Design review of a minibinder against a Chryseobacterium ASCH domain-containing protein

Target sequence: MSILTLQIKKEHLDNILSGKKKEEFREIRPNTSKKYIEYFDPGDGEGEDVRPKDYKKIQFFNGYTKDRPEIVIEIKAAEIEYIIDKEGNFVEYEENGQTFLTAQMVYSLGKIISKKNI

Starting binder, 94 residues: QVTFTFTARVRFREGAKEFRREVAEELKKNGVSADEVAEEEAIALRALKALPKLAPRGKPVRVRVVDDDGVEYVVSASNEDDDLVFEFRRLRRQ

Modelled complex:
């Protein structure tokens, strides 16, 4: 079963525990993209496309100590979110001479499965 | 500052006109002024038109419209059975 492991600040962990935080956002940059997305061939003759990796749960840790707070939570949906301006144009950036679309990973959070050191 | 979320189920063949009408109705219902409704409806429609460029292949897609005015918009599409379902959200930034 595929699980995504992430660090989270205490404030955001508390907001998940209280139910205030329903979505988790993670920036997709060239150096982090392999963590969140994968390329696949849809079989339509148009080459590769991108989709979220099929994680089923997120394990959140707050900190790096042995007894660090931890929760495991279901992923209800995973979506790639692209940024556009008010005119409908994609927002781009350059990195190492290449142009990229500005995007982030959005995980819709479901049921909390387990809690440790909370 | 008015924030809300609604979901419109809009079939692909009928999509943009019905989506636009529903967005305008919800904006008015939630107290957005007539002048702002026209502008925000246009923003939503342009965001909707950006989605097919990302989602020709039946996957969920989502765009976020960023603005300096403290309001953000999210427009998304997903497939449910034979329908393309659109969602519009009006959010307070952060």
């Amino acid at each position: 079963m595929s699980i995504l492991t992430l660090q989270i600040k205490k404030e955001h962990l508390d907001n998940i525990l209280s139910g205030k935080k329903k979505e988790e956002f993670r920036e997709i940059r060239p150096n982090t993209s392999k963590k969140y997305i994968e390329y696949f061939d849809p079989g339509d003759g148009e080459g590769e496309d991108v989709r979220p990796k099929d994680y089923k749960k997120i394990q959140f840790f707050n900190g790096y100590t042995k007894d660090r707070p931890e929760i495991v939570i279901e992923i209800k949906a995973a979506e790639i979110e692209y940024i556009i301006d008010k005119e409908g144009n994609f927002v781009e950036y350059e990195e190492n001479g290449q142009t990229f679309l500005t995007a982030q990973m959005v995980y819709s959070l479901g049921k909390i499965i387990s809690k440790k050191n909370i | 500052q008015v924030t809300f979320t609604f979901t419109a189920r809009v079939r692909f063949r009928e999509g943009a006109k019905e989506f636009r009408r529903e967005v305008a109705e919800e904006l008015k219902k939630n107290g957005v002024s007539a002048d702002e409704v026209a502008e925000e409806e246009a923003i939503a429609l342009r965001a909707l038109k950006a989605l097919p460029k990302l989602a020709p292949r039946g996957k969920p897609v989502r765009v976020r419209v960023v603005d300096d005015d403290g309001v953000e918009y999210v427009v998304s599409a997903s497939n449910e059975d034979d329908d393309l379902v659109f969602e519009f959200r009006r959010l307070r930034r952060q």

The site centers on the target strand from Ala78 to Ile84, which pairs with the binder's second strand. The target loop that follows, bearing Lys86 and Phe90, faces the binder's second helix, while an acidic target stretch from Asp44 to Asp49 meets a binder loop. All structures and binding outcomes here are computed, not measured. Residues belong to the binder unless marked as the target's.

1. Leucine goes in place of Lys59, histidine in place of Arg62 and alanine in place of Val66. Lys59 salt-bridges target Asp49, Arg62 bridges target Glu23, Glu79 and Glu81, and Val66 touches target Ile83. Set against the starting design, predicted binding is far inferior. No reliable complex emerges, possibly because two favorable charges vanish together.

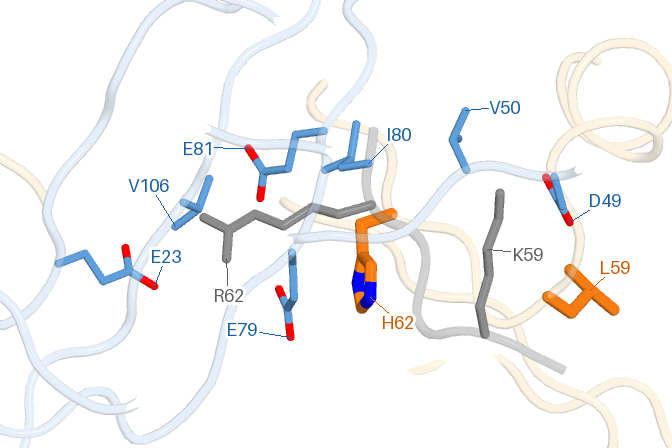
Histidine in place of Arg62 and leucine in place of Lys59 (old side chains gray, new orange), near target Glu23, Asp49, Glu79 and Glu81 (blue). Only one of the repeated predictions is pictured each time, with dashes for its possible hydrogen bonds; the description keeps to bonds found in a majority of the models.

2. Glutamate goes in place of Arg64, which salt-bridges target Glu81 and lies against target Ile83. The binder is predicted to greatly underperform the starting design. Its placement becomes uncertain, plausibly because attraction to target Glu81 turns into repulsion.

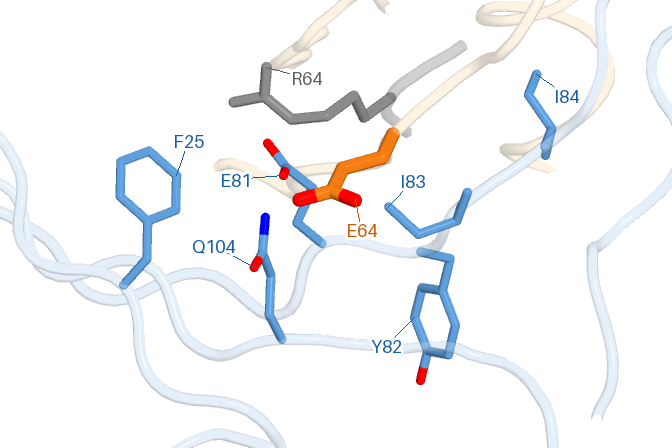
Glutamate in place of Arg64, overlaid on the earlier pose beside target Glu81 and Ile83.

3. Lysine goes in place of Arg46, aspartate in place of Arg57 and threonine in place of Asp67. Arg46 and Asp67 contact target Lys86, while Arg57 salt-bridges target Asp44 and Asp49. Modelled binding is much looser than at the start. No convincing interface forms, and aspartate facing an acidic loop is one likely cause.

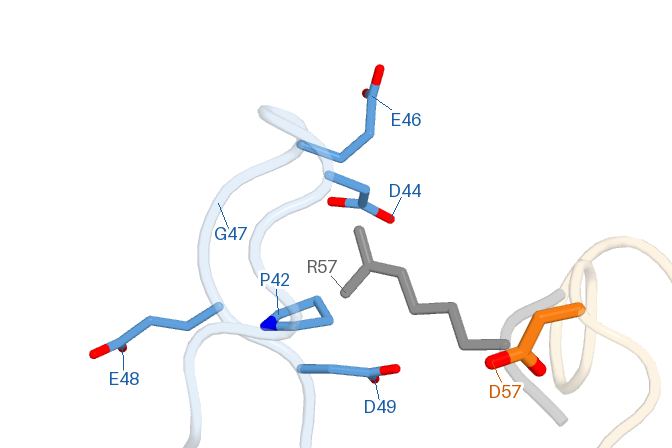
Aspartate in place of Arg57, near target Asp44, Glu46 and Asp49.

4. Methionine goes in place of Arg62 and histidine in place of Asp67, the partners of the target's glutamate cluster and its Lys86, respectively. Predicted binding weakens sharply from the start. The binder cannot be reliably placed, perhaps because both ends of its strand lose salt bridges.

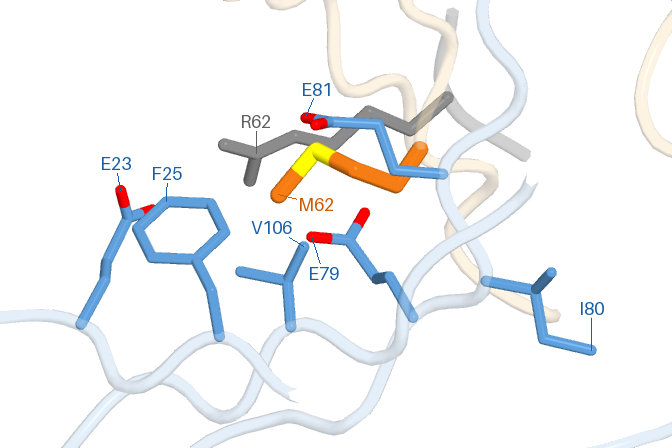
Methionine in place of Arg62, overlaid on the earlier pose near target Glu23, Glu79 and Glu81.

5. Phenylalanine goes in place of Arg64, which touches target Glu81 and Ile83. Computed engagement is greatly reduced relative to the start. Again no dependable complex appears, suggesting that hydrophobic bulk cannot stand in for the positive charge.

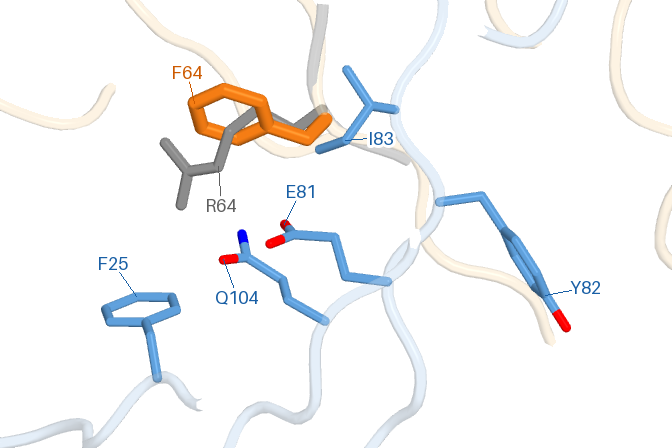
Phenylalanine in place of Arg64, near target Phe25, Glu81 and Ile83.

6. Arginine goes in place of Pro56, proline in place of Arg57 and glutamate in place of Ser76. Of these, only Arg57 steadily touches the target, at its acidic loop. Predicted binding is superior to the start, making this the best design so far. Arg56 inherits the salt bridges to target Asp44 and Asp49, and may reach them more comfortably. Glu76 lands near the like-charged target Glu79, and its separate effect is unknown.

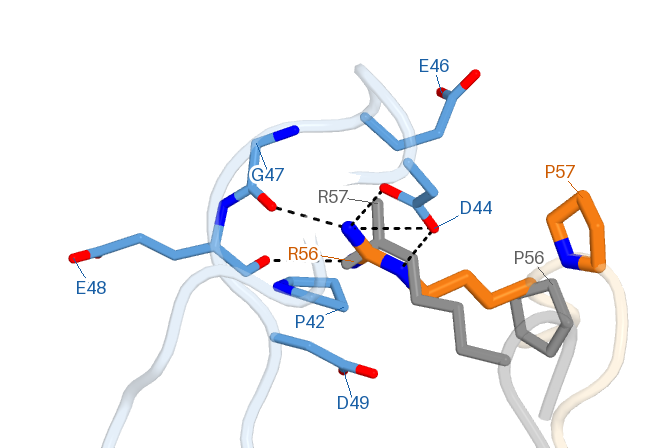
Arginine in place of Pro56 and proline in place of Arg57, near target Pro42, Asp44 and Asp49.

7. Asparagine goes in place of Arg46, a helix residue that hydrogen-bonds to the backbone of target Lys86 and touches target Glu87. The binder is predicted to outperform the best design so far, and the replacement stays. Asn46 keeps both contacts, and Arg62 regains salt bridges to target Glu23 and Glu79 that lapse in trial 6. A shorter, neutral side chain may sit more easily beside the target's lysine.

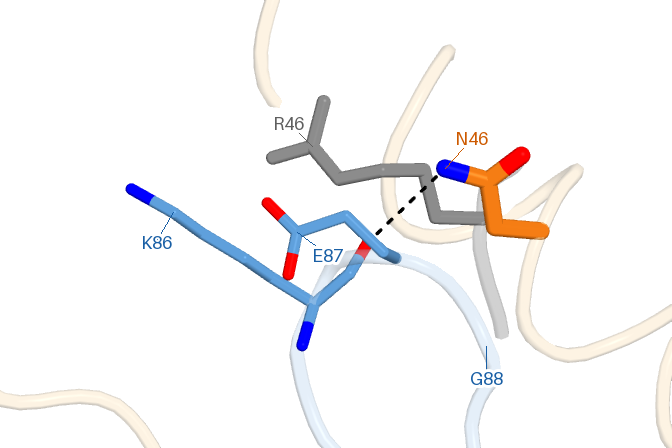
Asparagine in place of Arg46, beside target Lys86, Glu87 and Gly88.

8. Arginine goes in place of both Asn46, which contacts target Lys86 and Glu87, and Val65, which rests on target Ile84 and Lys86. Modelled binding is much looser than for the best design so far. No clear binding mode remains. Besides undoing trial 7, the pair probably brings unwelcome bulk and charge toward target Lys86.

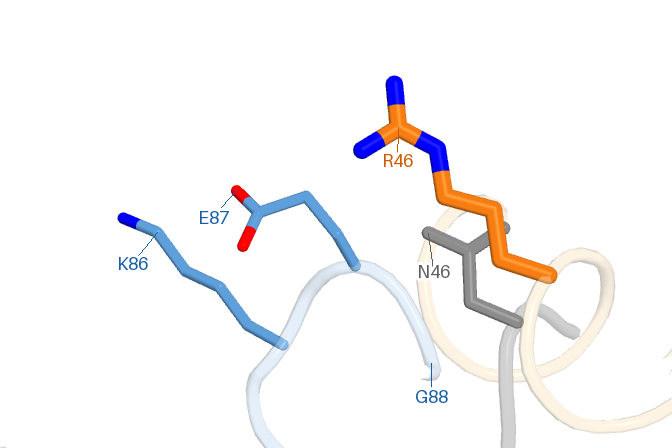
Arginine in place of Asn46, overlaid on the earlier pose beside target Lys86 and Glu87.

9. Glutamate goes in place of Ile43, isoleucine in place of Val63 and histidine in place of Arg64. The old residues touch target Lys86, Ile84 and Glu81, respectively. Predicted binding weakens greatly, leaving no trustworthy complex. Trials 2 and 5 point to losing Arg64, though the other replacements may contribute.

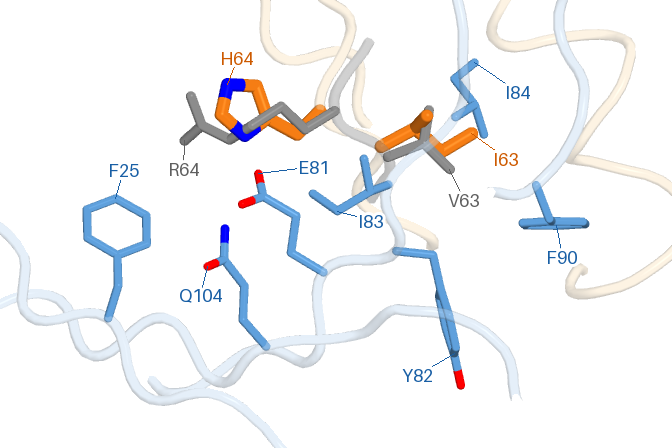
Histidine in place of Arg64 and isoleucine in place of Val63, along target Glu81 to Ile84.

10. Glutamate goes in place of Phe12, in a loop, and phenylalanine in place of Val85, in the fourth strand. Neither old residue steadily touches the target. Computed engagement is greatly improved over the best design so far, and both replacements are carried forward. The new residues also stay off the target, while Ala50 now meets target Ile84 and Pro57 meets target Pro42. The fold may have adjusted, but the contacts do not explain so large a gain.

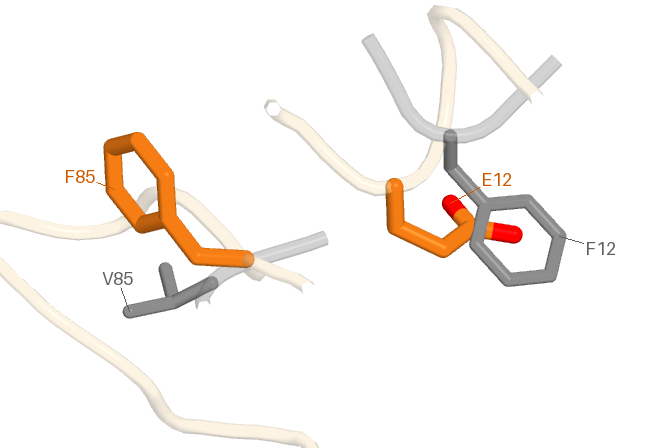
Glutamate in place of Phe12 and phenylalanine in place of Val85, with the old binder overlaid on the new pose.

11. Proline goes in place of Arg62, which bridges the target's glutamates and pairs with the backbone of target Ile80 and Tyr82. Against the best design so far, predicted binding is far inferior, with no credible docking. Proline lacks both the charge and a backbone amide hydrogen, so it probably disrupts strand pairing too.

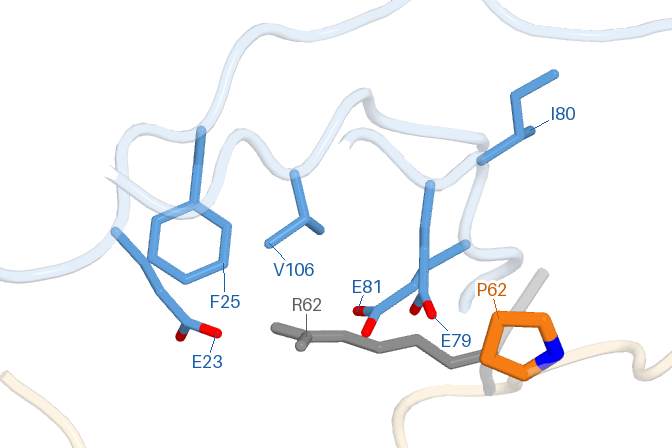
Proline in place of Arg62, near target Glu23, Glu79, Ile80 and Glu81.

12. Tryptophan goes in place of Pro57, which touches target Pro42 and Asp44. The binder is predicted to fall far short of the best design so far. Trp57 lies against target Phe40 and Pro42, while Lys59 loses its packing against target Phe40 and Asp49. The large ring may displace that lysine, and the loop may miss proline's stiffness.

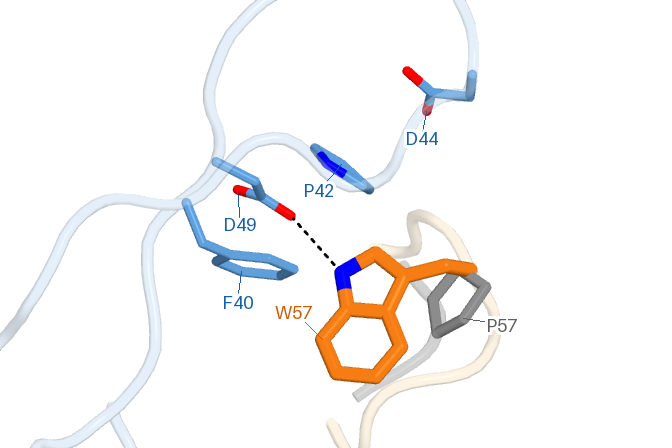
Tryptophan in place of Pro57, near target Phe40, Pro42 and Asp44.

13. Tyrosine goes in place of Val66, which now only grazes target Ile83 and Ile84. This produces much looser modelled binding than the best design so far. Tyr66 does settle against target Ile83, so the contacts leave the drop unexplained.

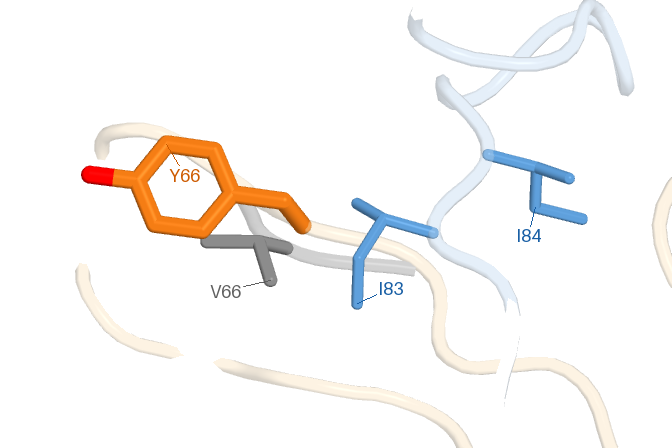
Tyrosine in place of Val66, beside target Ile83 and Ile84.

14. Glutamine goes in place of Ala50, glutamate in place of Lys53 and lysine in place of Arg64. The old residues touch target Ile84, Phe90 and Glu81, respectively. Predicted binding weakens sharply. Lys64 preserves the arginine's contacts, but Gln50 shifts to target Gly88 and Phe90, Glu53 leaves the interface, and Asp67 loses its salt bridge to target Lys86. The helix replacements may be responsible, although lysine is never tested alone.

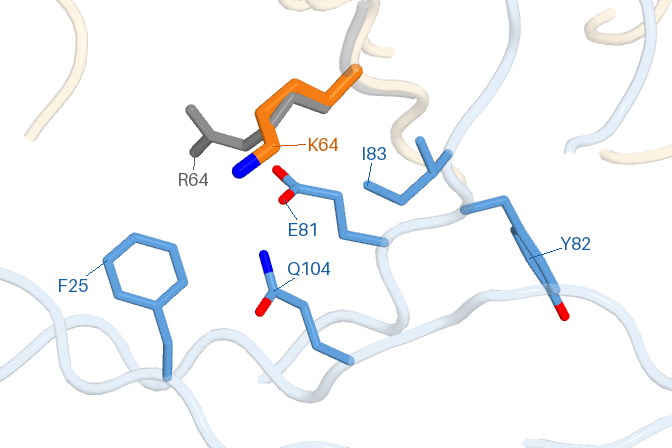
Lysine in place of Arg64, beside target Glu81, Tyr82 and Ile83.

15. Tyrosine goes in place of Val65, which rests on target Ile84 and Lys86. Computed engagement is greatly reduced relative to the best design so far. Tyr65 additionally touches target Asp85, but Ala50 leaves target Ile84 and Lys53 leaves target Phe90. The ring probably nudges the helix out of position.

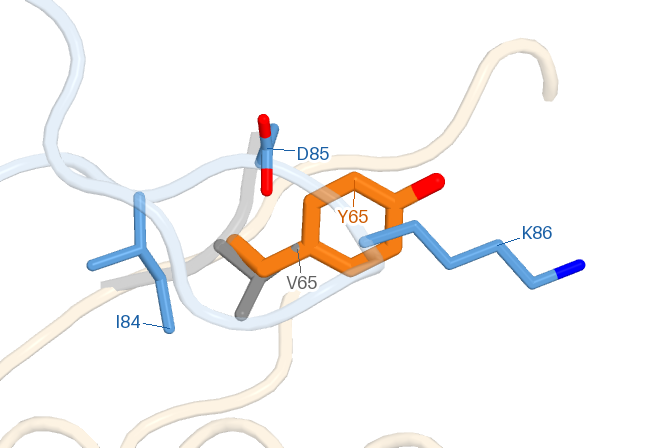
Tyrosine in place of Val65, beside target Ile84, Asp85 and Lys86.

16. Methionine goes in place of Val63, valine in place of Glu76 and asparagine in place of Arg89. Val63 touches target Ile84, Glu76 lies near target Glu79, and Arg89 salt-bridges target Glu23. Predicted binding is inferior to the best design so far. Met63 still touches target Ile84, while Val76 and Asn89 make no lasting contact. The lost salt bridge may outweigh any relief from repulsion.

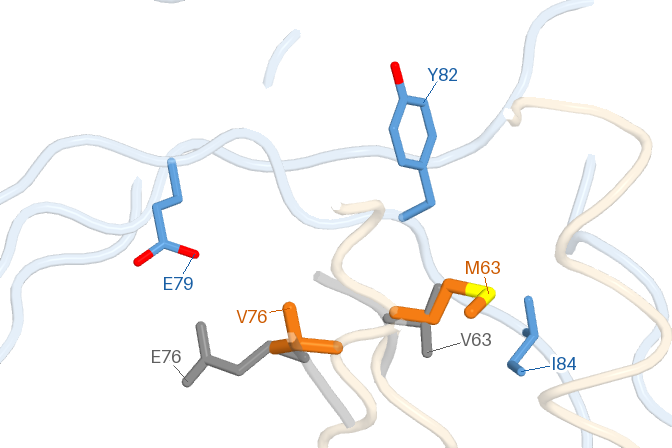
Methionine in place of Val63 and valine in place of Glu76, near target Glu79, Tyr82 and Ile84.

17. Lysine goes in place of Glu39, which salt-bridges target Lys86, and isoleucine in place of Glu76, near target Glu79. The binder is predicted to greatly underperform the best design so far. Lys39 has no stable target partner, and Ile76 merely brushes target Glu79. Charge reversal opposite target Lys86 seems the likelier cause.

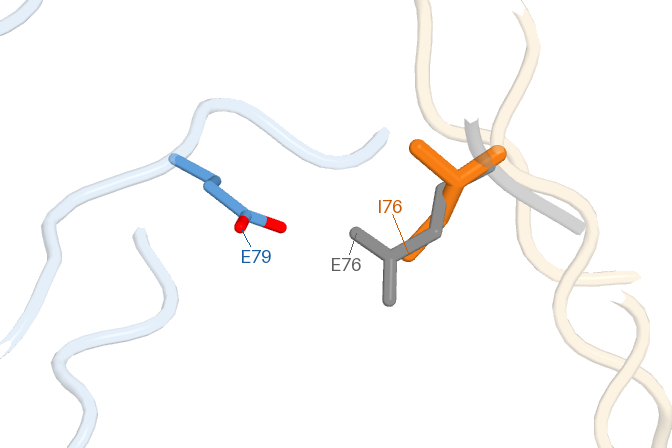
Isoleucine in place of Glu76, near target Glu79.

The best design overall comes from trial 10 and is predicted to bind far better than the start, with a confidently modelled interface. It carries Glu12, Asn46, Arg56, Pro57, Glu76 and Phe85.

Final sequence: QVTFTFTARVREREGAKEFRREVAEELKKNGVSADEVAEEEAIALNALKALPKLARPGKPVRVRVVDDDGVEYVVEASNEDDDLFFEFRRLRRQ

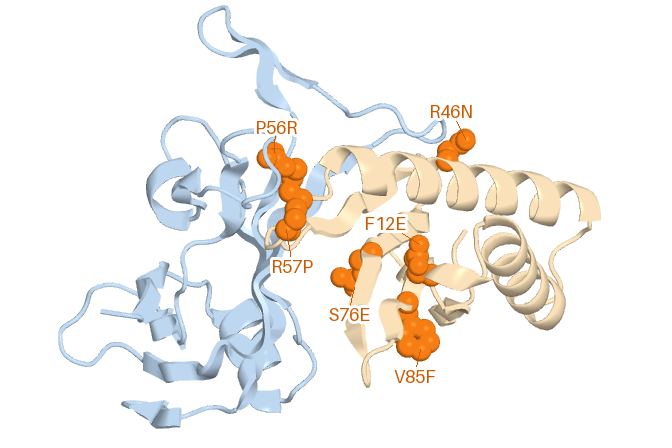
The final complex, with the target pale blue, the binder pale orange and side chains that differ from the start as orange spheres.

The predictions favor a binder strand paired with the backbone of target Ile80, Tyr82 and Ile84, with arginines at 62 and 64, supported by Arg89, facing the target's glutamates. Compact residues at 50, 63 and 65 suit target Ile84, while Lys53 and Leu54 cover target Phe90. Around target Lys86, they favor acids at 39 and 67, isoleucine at 43 and asparagine over arginine at 46. The target's acidic loop is best met by Arg56 followed by Pro57, with Lys59 alongside. Glu12 and Phe85 are worth keeping as a pair, although neither contacts the target.

The predictions disfavor removing the positive charge at 64, proline at 62, and large aromatic rings at 57, 65 or 66, even where these add contacts. Less certainly, since the evidence comes from combined replacements, they also disfavor an acid facing the target's acidic loop and new positive charge near its Lys86.